The target was the TF-B3 domain-containing protein from Morella rubra.

Target sequence: MAAIACPMCGLETVEFREAFKKRLSREDIQGSHGVYIPLNDVAKLSERRLANENEVNLLFYDVQNNPWEMRLHQSPQGKHFLTGGWRQFVRVKNLITEGGTVTFYALRCPGCMENTGYTIGVLKLLGKPIIV

Starting binder sequence: NLGKSNPRPIRPLRSFLRYQARELLEERGVSLEELAKILELIAEKLAESSRRDARPSGQIRLEDALRAAREVVEEMRRQ

Modelled complex:
């Protein structure tokens, strides 16, 4: 597990960049399709990789630095969903009860400027996302 | 710190607190005193959230989270 330090730079810090916010629907939390990602936000998670593939694996990290493997895929109807570890993430982080608006952050190593993964914040302090 | 044998890094915690501090100072114009109070509340919530997980993983100790928050405030004071 390489989440502790960048394997290229050795730096132990990451830069956070807000990719987008999403108000979770009941279907996003409990449905079989995972969380729906609007087209304008897909590029913020895939950096155009889905243009050549219908599926991309993404690595999310929680507040304890545990990895969560998610899958961003395009359905036959052209809609995009984040699946894979999403359902278990929802259960473990209690998003059914504490869901609402979430913020997706992209993480970047400040030394090599490479994307190192993503994390999710949940609104818990009046207007402030708290990473989970 | 070489004085402590391989302490568990809180890589996303400290980096997240730094990100939040910059947002609060730049976008909301809070004072450094207000920043300190808000970051400690955020650190408390992060530590609390880490303990609520069902997965067996390293928990974030409250004192480590609070120390990280205070260090971030000092970092911002020097800027």
């Amino acid at each position: 597990m390489a989440a502790i330090a960048c394997p290229m730079c050795g730096l132990e810090t990451v830069e956070f960049r807000e990719a987008f916010k999403k108000r979770l629907s009941r279907e996003d939390i409990q449905g079989s399709h995972g969380v729906y990602i609007p087209l304008n936000d897909v590029a913020k998670l895939s950096e155009r990789r889905l243009a050549n593939e219908n599926e991309v694996n993404l690595l999310f990290y929680d507040v304890q630095n545990n990895p969560w493997e998610m899958r961003l895929h395009q359905s036959p109807q052209g809609k995009h969903f984040l699946t894979g570890g999403w359902r278990q993430f929802v259960r473990v982080k209690n998003l059914i009860t504490e869901g609402g608006t979430v913020t997706f952050y992209a993480l970047r190593c400040p030394g090599c400027m490479e994307n190192t993964g993503y994390t999710i914040g949940v609104l818990k302090l009046l207007g402030k996302p708290i990473i989970v | 710190n070489l004085g402590k044998s391989n302490p568990r890094p809180i890589r996303p915690l400290r980096s997240f607190l730094r990100y939040q501090a910059r947002e609060l100072l730049e976008e909301r114009g809070v004072s450094l005193e207000e920043l300190a109070k808000i970051l400690e509340l955020i650190a408390e919530k992060l530590a609390e959230s880490s303990r609520r997980d069902a997965r067996p993983s390293g928990q974030i100790r409250l004192e480590d989270a609070l120390r990280a928050a205070r260090e971030v405030v000092e970092e911002m004071r020097r800027q």

All structures and binding outcomes here were computed, with no experimental measurements behind them.

The first variant of the binder was Y19F+I60P. Y19, in helix 1, had rested against target F16 and Y105, and loop residue I60 against target V63. The variant was predicted to bind worse than the start. It had no reliable pose, so neither the missing hydroxyl nor the stiffer loop could be singled out.

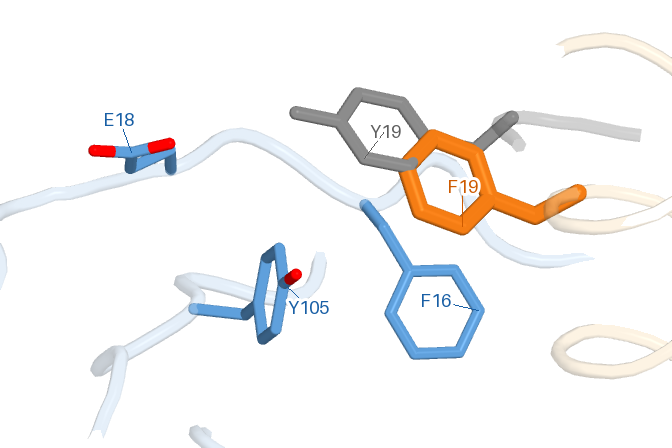
Y19F near target F16, E18 and Y105, with the old side chain gray, the new one orange and target residues blue. The close-ups each come from a single predicted structure, whose polar contacts are dashed; a bond that most other predictions lack is treated as absent in the text.

Q20E+S50R changed two hydrogen-bonding residues: Q20 in helix 1 had bonded to target K128, and the backbone of S50 in helix 2 to target Q64. Predicted binding worsened. The new contacts were uncertain, though arginine may have been too bulky for the space serine occupied.

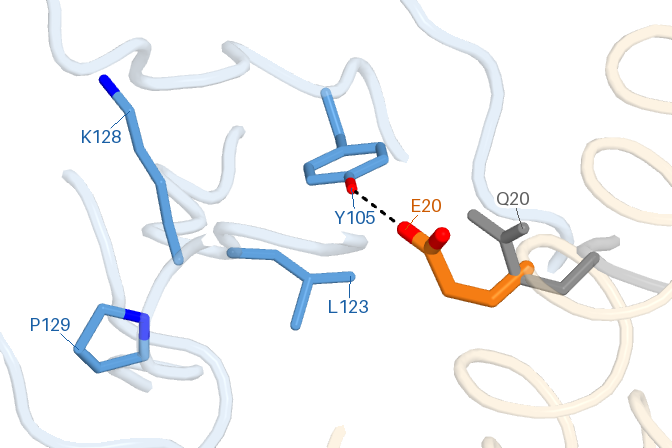
Q20E beside target Y105, L123, K128 and P129.

In R18A+A54R, both positions were peripheral, with R18 in helix 1 grazing target T13 and loop residue A54 grazing target V92. The pair was predicted to bind worse. No dependable pose emerged, and such faint original contacts did not explain the loss.

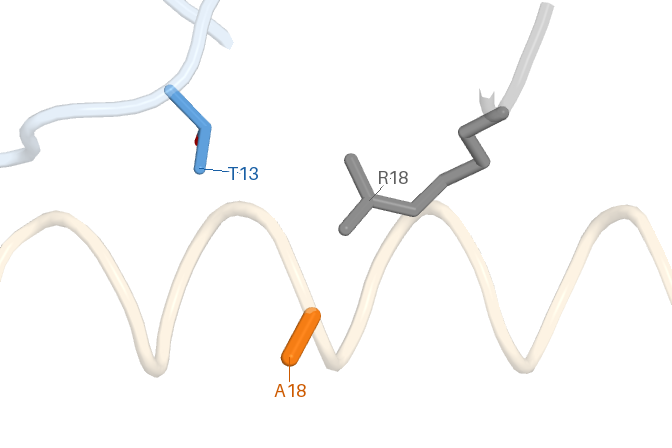
R18A near target T13, overlaid on the starting pose.

L46E+D53V edited helix 2. L46 had nestled against target I130 and I131, while D53 formed a salt bridge with target K93 and a hydrogen bond with target Q64. Modelled binding was far worse, and the placement was unclear. Putting charge into a hydrophobic contact and removing a salt bridge were both plausible costs.

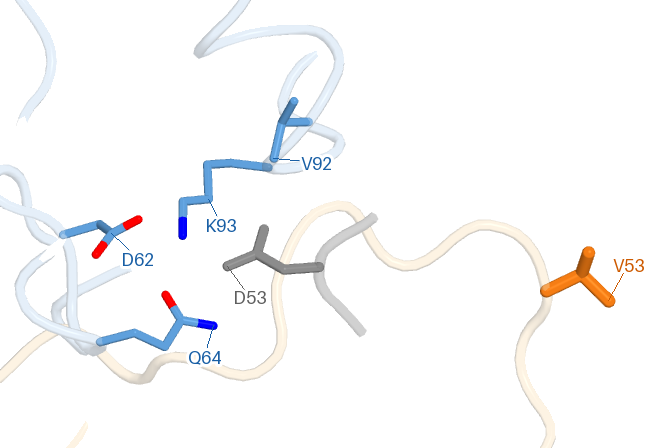
D53V among target D62, Q64, V92 and K93, overlaid on the starting pose.

P9M+R55M replaced a helix 1 proline that had no steady partner and a loop arginine that lay against target W68. This variant was expected to bind worse. Its contacts were unresolved, but methionine lacks the positive charge that can draw arginine to an aromatic ring.

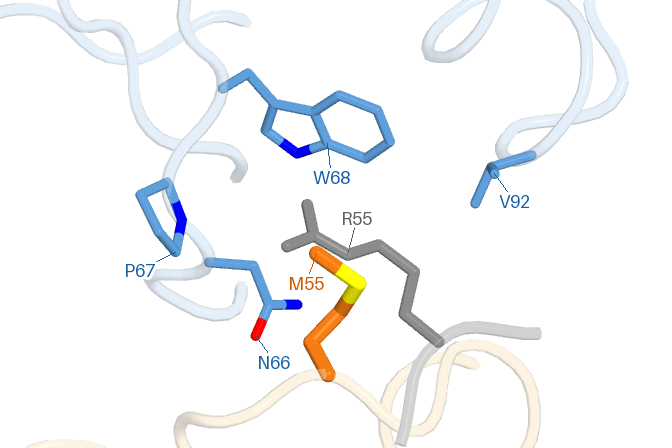
R55M beside target N66, P67, W68 and V92.

F16I+I42W altered both helices. Binder F16 had touched target F16, Y105, I130 and I131, and binder I42 had touched target L125 and I130. The prediction was for worse binding, without a trustworthy pose. Shrinking one hydrophobic side chain while enlarging another may have spoiled the fit.

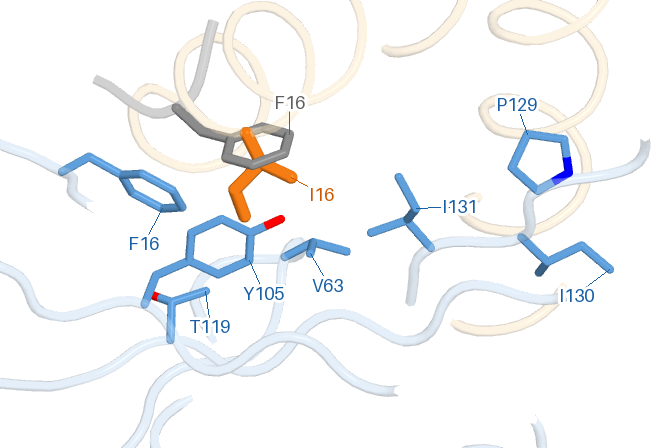
Binder edit F16I among target F16, Y105, I130 and I131.

L24Y changed a single helix 1 residue that had leaned on target K128. It was predicted to bind far worse. The complex could not be placed reliably, but the result suggested that a large ring suited this spot poorly.

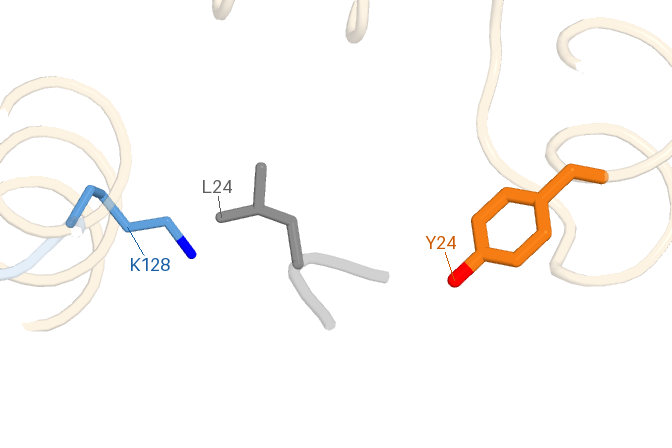
L24Y next to target K128, overlaid on the starting pose.

E23P+L46A involved E23, the helix 1 salt-bridge partner of target K128, and L46, the neighbor of target I130 and I131. Computed binding was much worse, with no settled pose. Proline could have disrupted the helix as well as removing the charge, and alanine offered little hydrophobic surface.

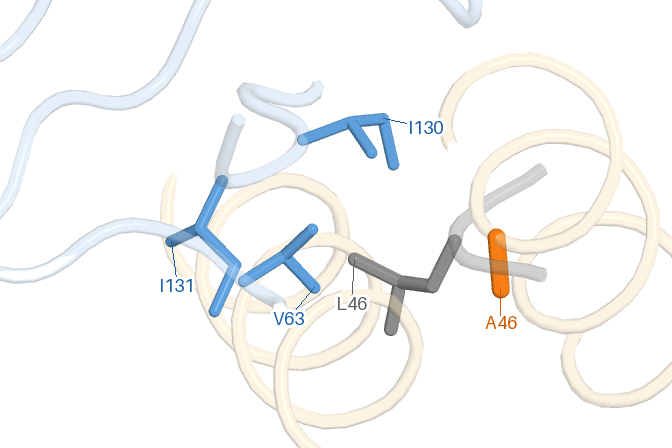
L46A near target V63, I130 and I131, overlaid on the starting pose.

P12A+L24S put small residues in helix 1, where P12 had met target N65 and L24 had met target K128. The variant was predicted to bind far worse. Its geometry remained uncertain, although reduced packing at either site was a possible cause.

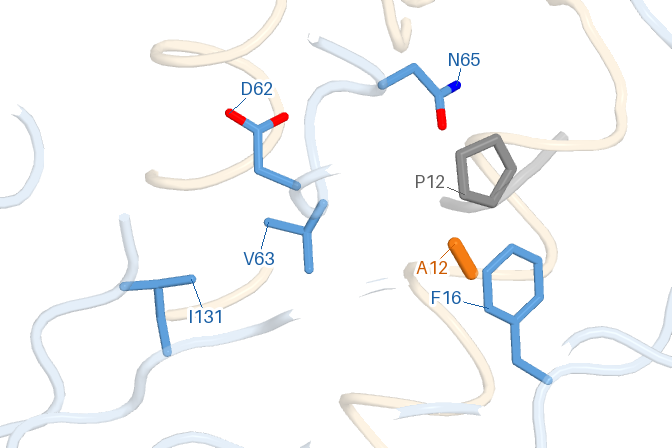
P12A with target F16, V63 and N65.

D53E+A54G lengthened the acid paired with target K93 and removed the methyl group that brushed target V92. Far worse binding was predicted, and no clear pose resulted. Glycine may have loosened the end of helix 2, but the two effects could not be separated.

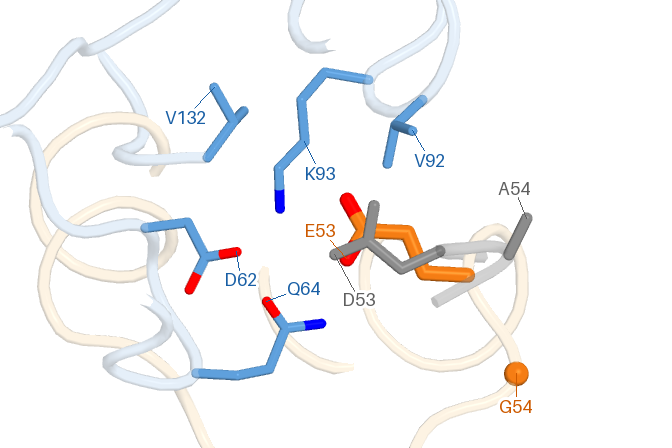
D53E+A54G near target D62, Q64, V92 and K93, overlaid on the starting pose.

Q20N+I42M shortened the side chain hydrogen-bonded to target K128 and replaced the isoleucine touching target L125 and I130. This pair was expected to bind much worse. With no reliable structure, asparagine's shorter reach and methionine's flexibility remained only candidate explanations.

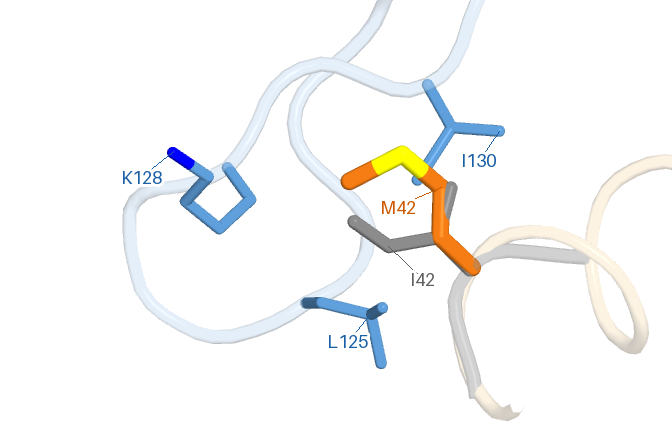
I42M near target L125, K128 and I130, overlaid on the starting pose.

P12F+L46I exchanged the proline against target N65 and the leucine against target I130 and I131. It was predicted to bind far better and replaced the start as the current lead. In a shifted pose, F12 reached target V14, F16, V63, N65 and L107, while I46 met target V63 and Q64. Binder F16 traded target I130 and I131 for V63, and binder E23 lost its salt bridge. Covering a broader hydrophobic patch probably outweighed those losses, though neither edit was tested alone.

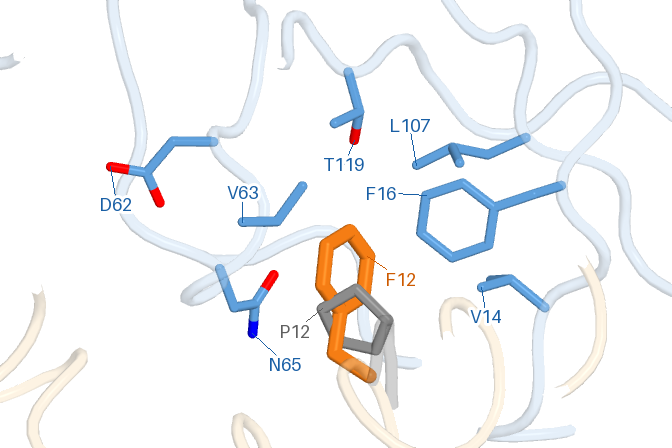
P12F among target V14, F16, V63, N65 and L107.

P9A, made on this new lead, changed a helix 1 proline that only skimmed target Q64 and N65. Predicted binding became far worse, and the pose was no longer dependable. Those light contacts hardly explained it; proline's rigidity may have helped position the nearby F12.

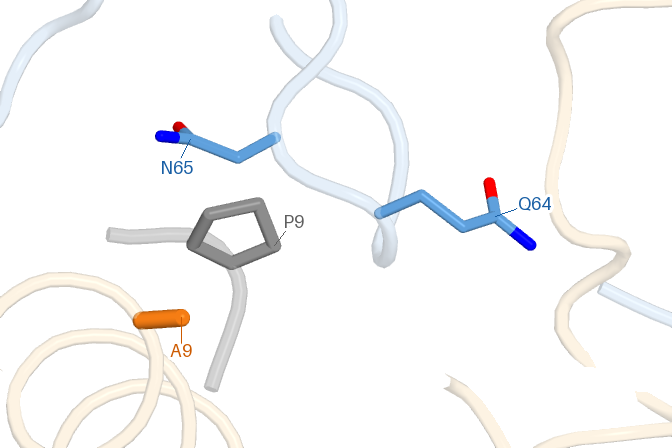
P9A near target Q64 and N65, overlaid on the current lead's pose.

D53E, now alone, lengthened the helix 2 acid that formed a salt bridge with target K93. The variant was predicted to bind better and became the current lead. E53 kept the bridge and pressed against target V92, despite lying near the like charge of target D62. Binder I38 and K45 gained contacts with target I130 and L123, respectively. The extra methylene probably allowed packing and charge pairing together. The earlier loss with D53E might have reflected A54G or the different starting interface.

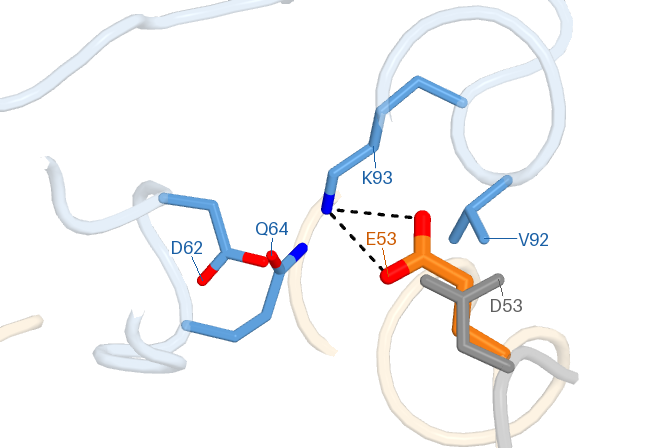
D53E beside target D62, Q64, V92 and K93.

I46Y introduced a ring where isoleucine had contacted target V63 and Q64. Modelled binding was worse than for the current lead. Y46 kept both neighbors and added hydrogen bonds to them, but the pose moved, parting binder I38, K45 and R55 from target I130, L123 and W68, respectively. Accommodating the ring apparently cost more than the new bonds returned.

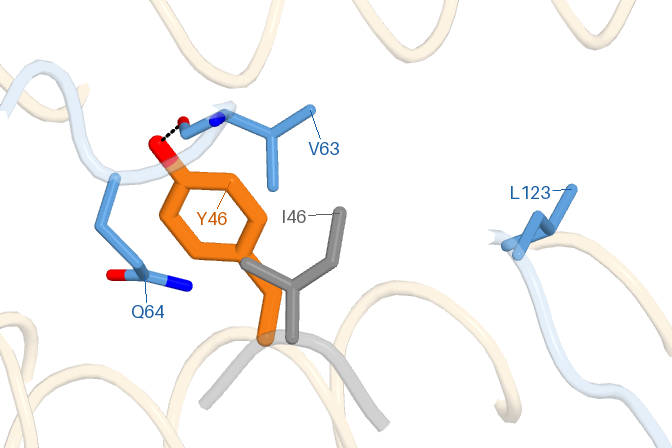
I46Y with target V63, Q64 and L123.

L41M+S50Y changed two helix 2 residues in glancing contact with target L125 and Q64, respectively. The pair was predicted to bind far worse. M41 settled against target L125, and Y50 hydrogen-bonded to the backbone of target V63. However, the binder shifted, its I46 and I60 leaving target Q64 and its I38 leaving target I130. Local gains again seemed to come at the expense of the wider fit.

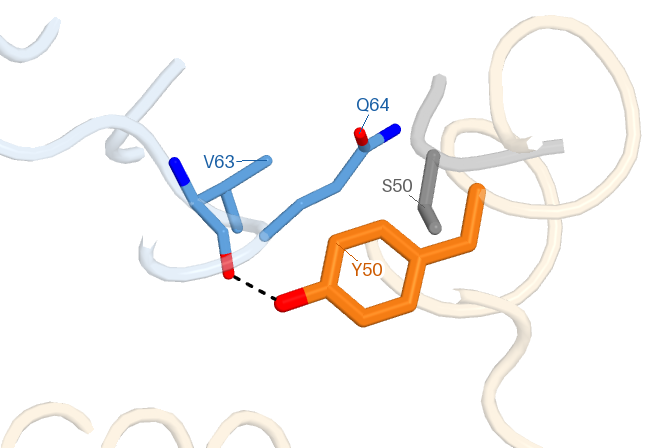
S50Y beside target V63 and Q64.

In R28I+I38S, R28 of helix 1 had no stable target contact, whereas I38 of helix 2 had rested on target I130. Worse binding was predicted. I28 also found no partner, and S38 merely grazed target K128. As the pose shifted, binder F12 gained other neighbors, but both it and binder F16 lost target V63. Losing hydrophobic support at position 38 may have contributed.

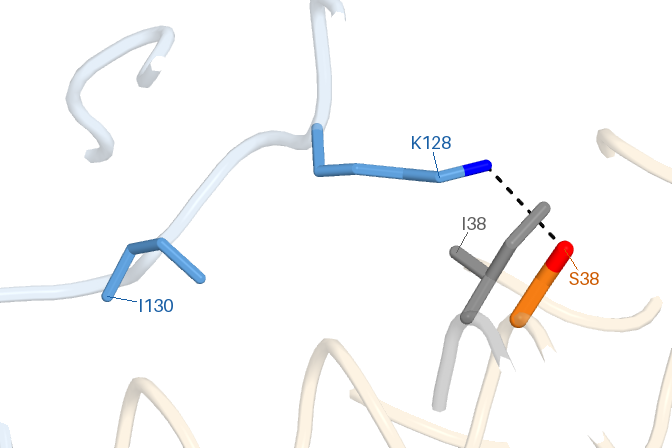
I38S near target K128 and I130.

R11A+E53N neutralized two salt-bridging residues, R11 opposite target E12 and E53 opposite target K93. It was expected to bind far worse than the current lead. A11 made no lasting contact, and N53 retained only target V92. The altered pose also brought binder E23 near the like charge of target E18. The missing bridges were the likely cause, in unknown proportions.

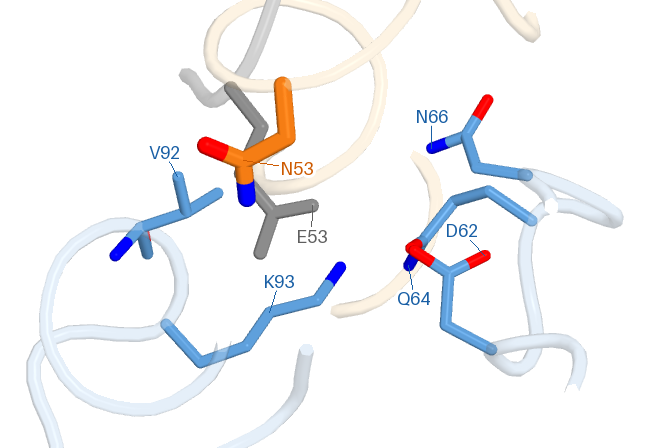
E53N among target D62, Q64, V92 and K93.

P9A+F12M changed the proline that skimmed target Q64 and N65, together with the ring touching target I4, V14, F16, V63, N65 and L107. The variant was predicted to bind better and became the current lead. A9 remained peripheral, while M12 lay against target F16, Y61, V63 and N65. Binder I42 gained contact with target L125, and the backbone of binder S57 bonded to target N65. Since P9A alone had been unfavorable, F12M more than compensated in this setting, perhaps because flexible methionine adapted where a rigid ring could not.

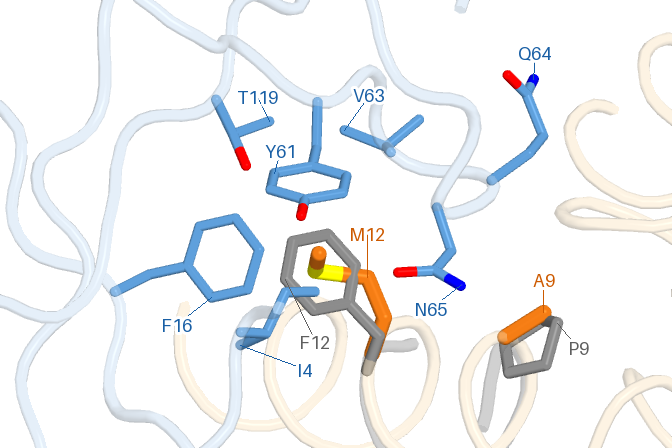
P9A+F12M near target F16, Y61, V63, Q64 and N65.

The best design overall carried P9A+P12M+L46I+D53E and was predicted to bind far better than the start, with a confidently modelled interface.

Final binder sequence: NLGKSNPRAIRMLRSFLRYQARELLEERGVSLEELAKILELIAEKIAESSRREARPSGQIRLEDALRAAREVVEEMRRQ

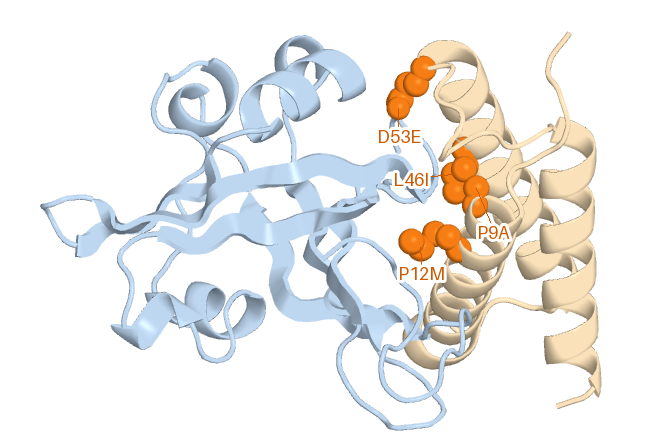
The final complex, with the target pale blue, the binder pale orange and side chains that differ from the start as orange spheres.

The predictions favored a hydrophobic center covering target F16, V63 and Y105. On the binder, that meant a sizeable nonpolar residue at position 12, either phenylalanine with P9 or, better, methionine with A9, alongside aromatic F16 and Y19. Helix 2 contributed aliphatic side chains, with L41 on target I130, I42 on target L123 and L125, and I46 on target V63 and V132.

Around that center, the favored design paired binder R11 with target E12 and binder E53 with target K93, while its loop laid R55 against target W68 and hydrogen-bonded to target N65 and N66. The predictions argued against neutralizing both salt bridges or placing tyrosine at binder position 24 or 46. Less directly, paired edits cautioned against bulk at 50, proline at 23, glycine at 54, and charged or tiny residues at 46. An added local contact was a poor bargain when it displaced the packing around it.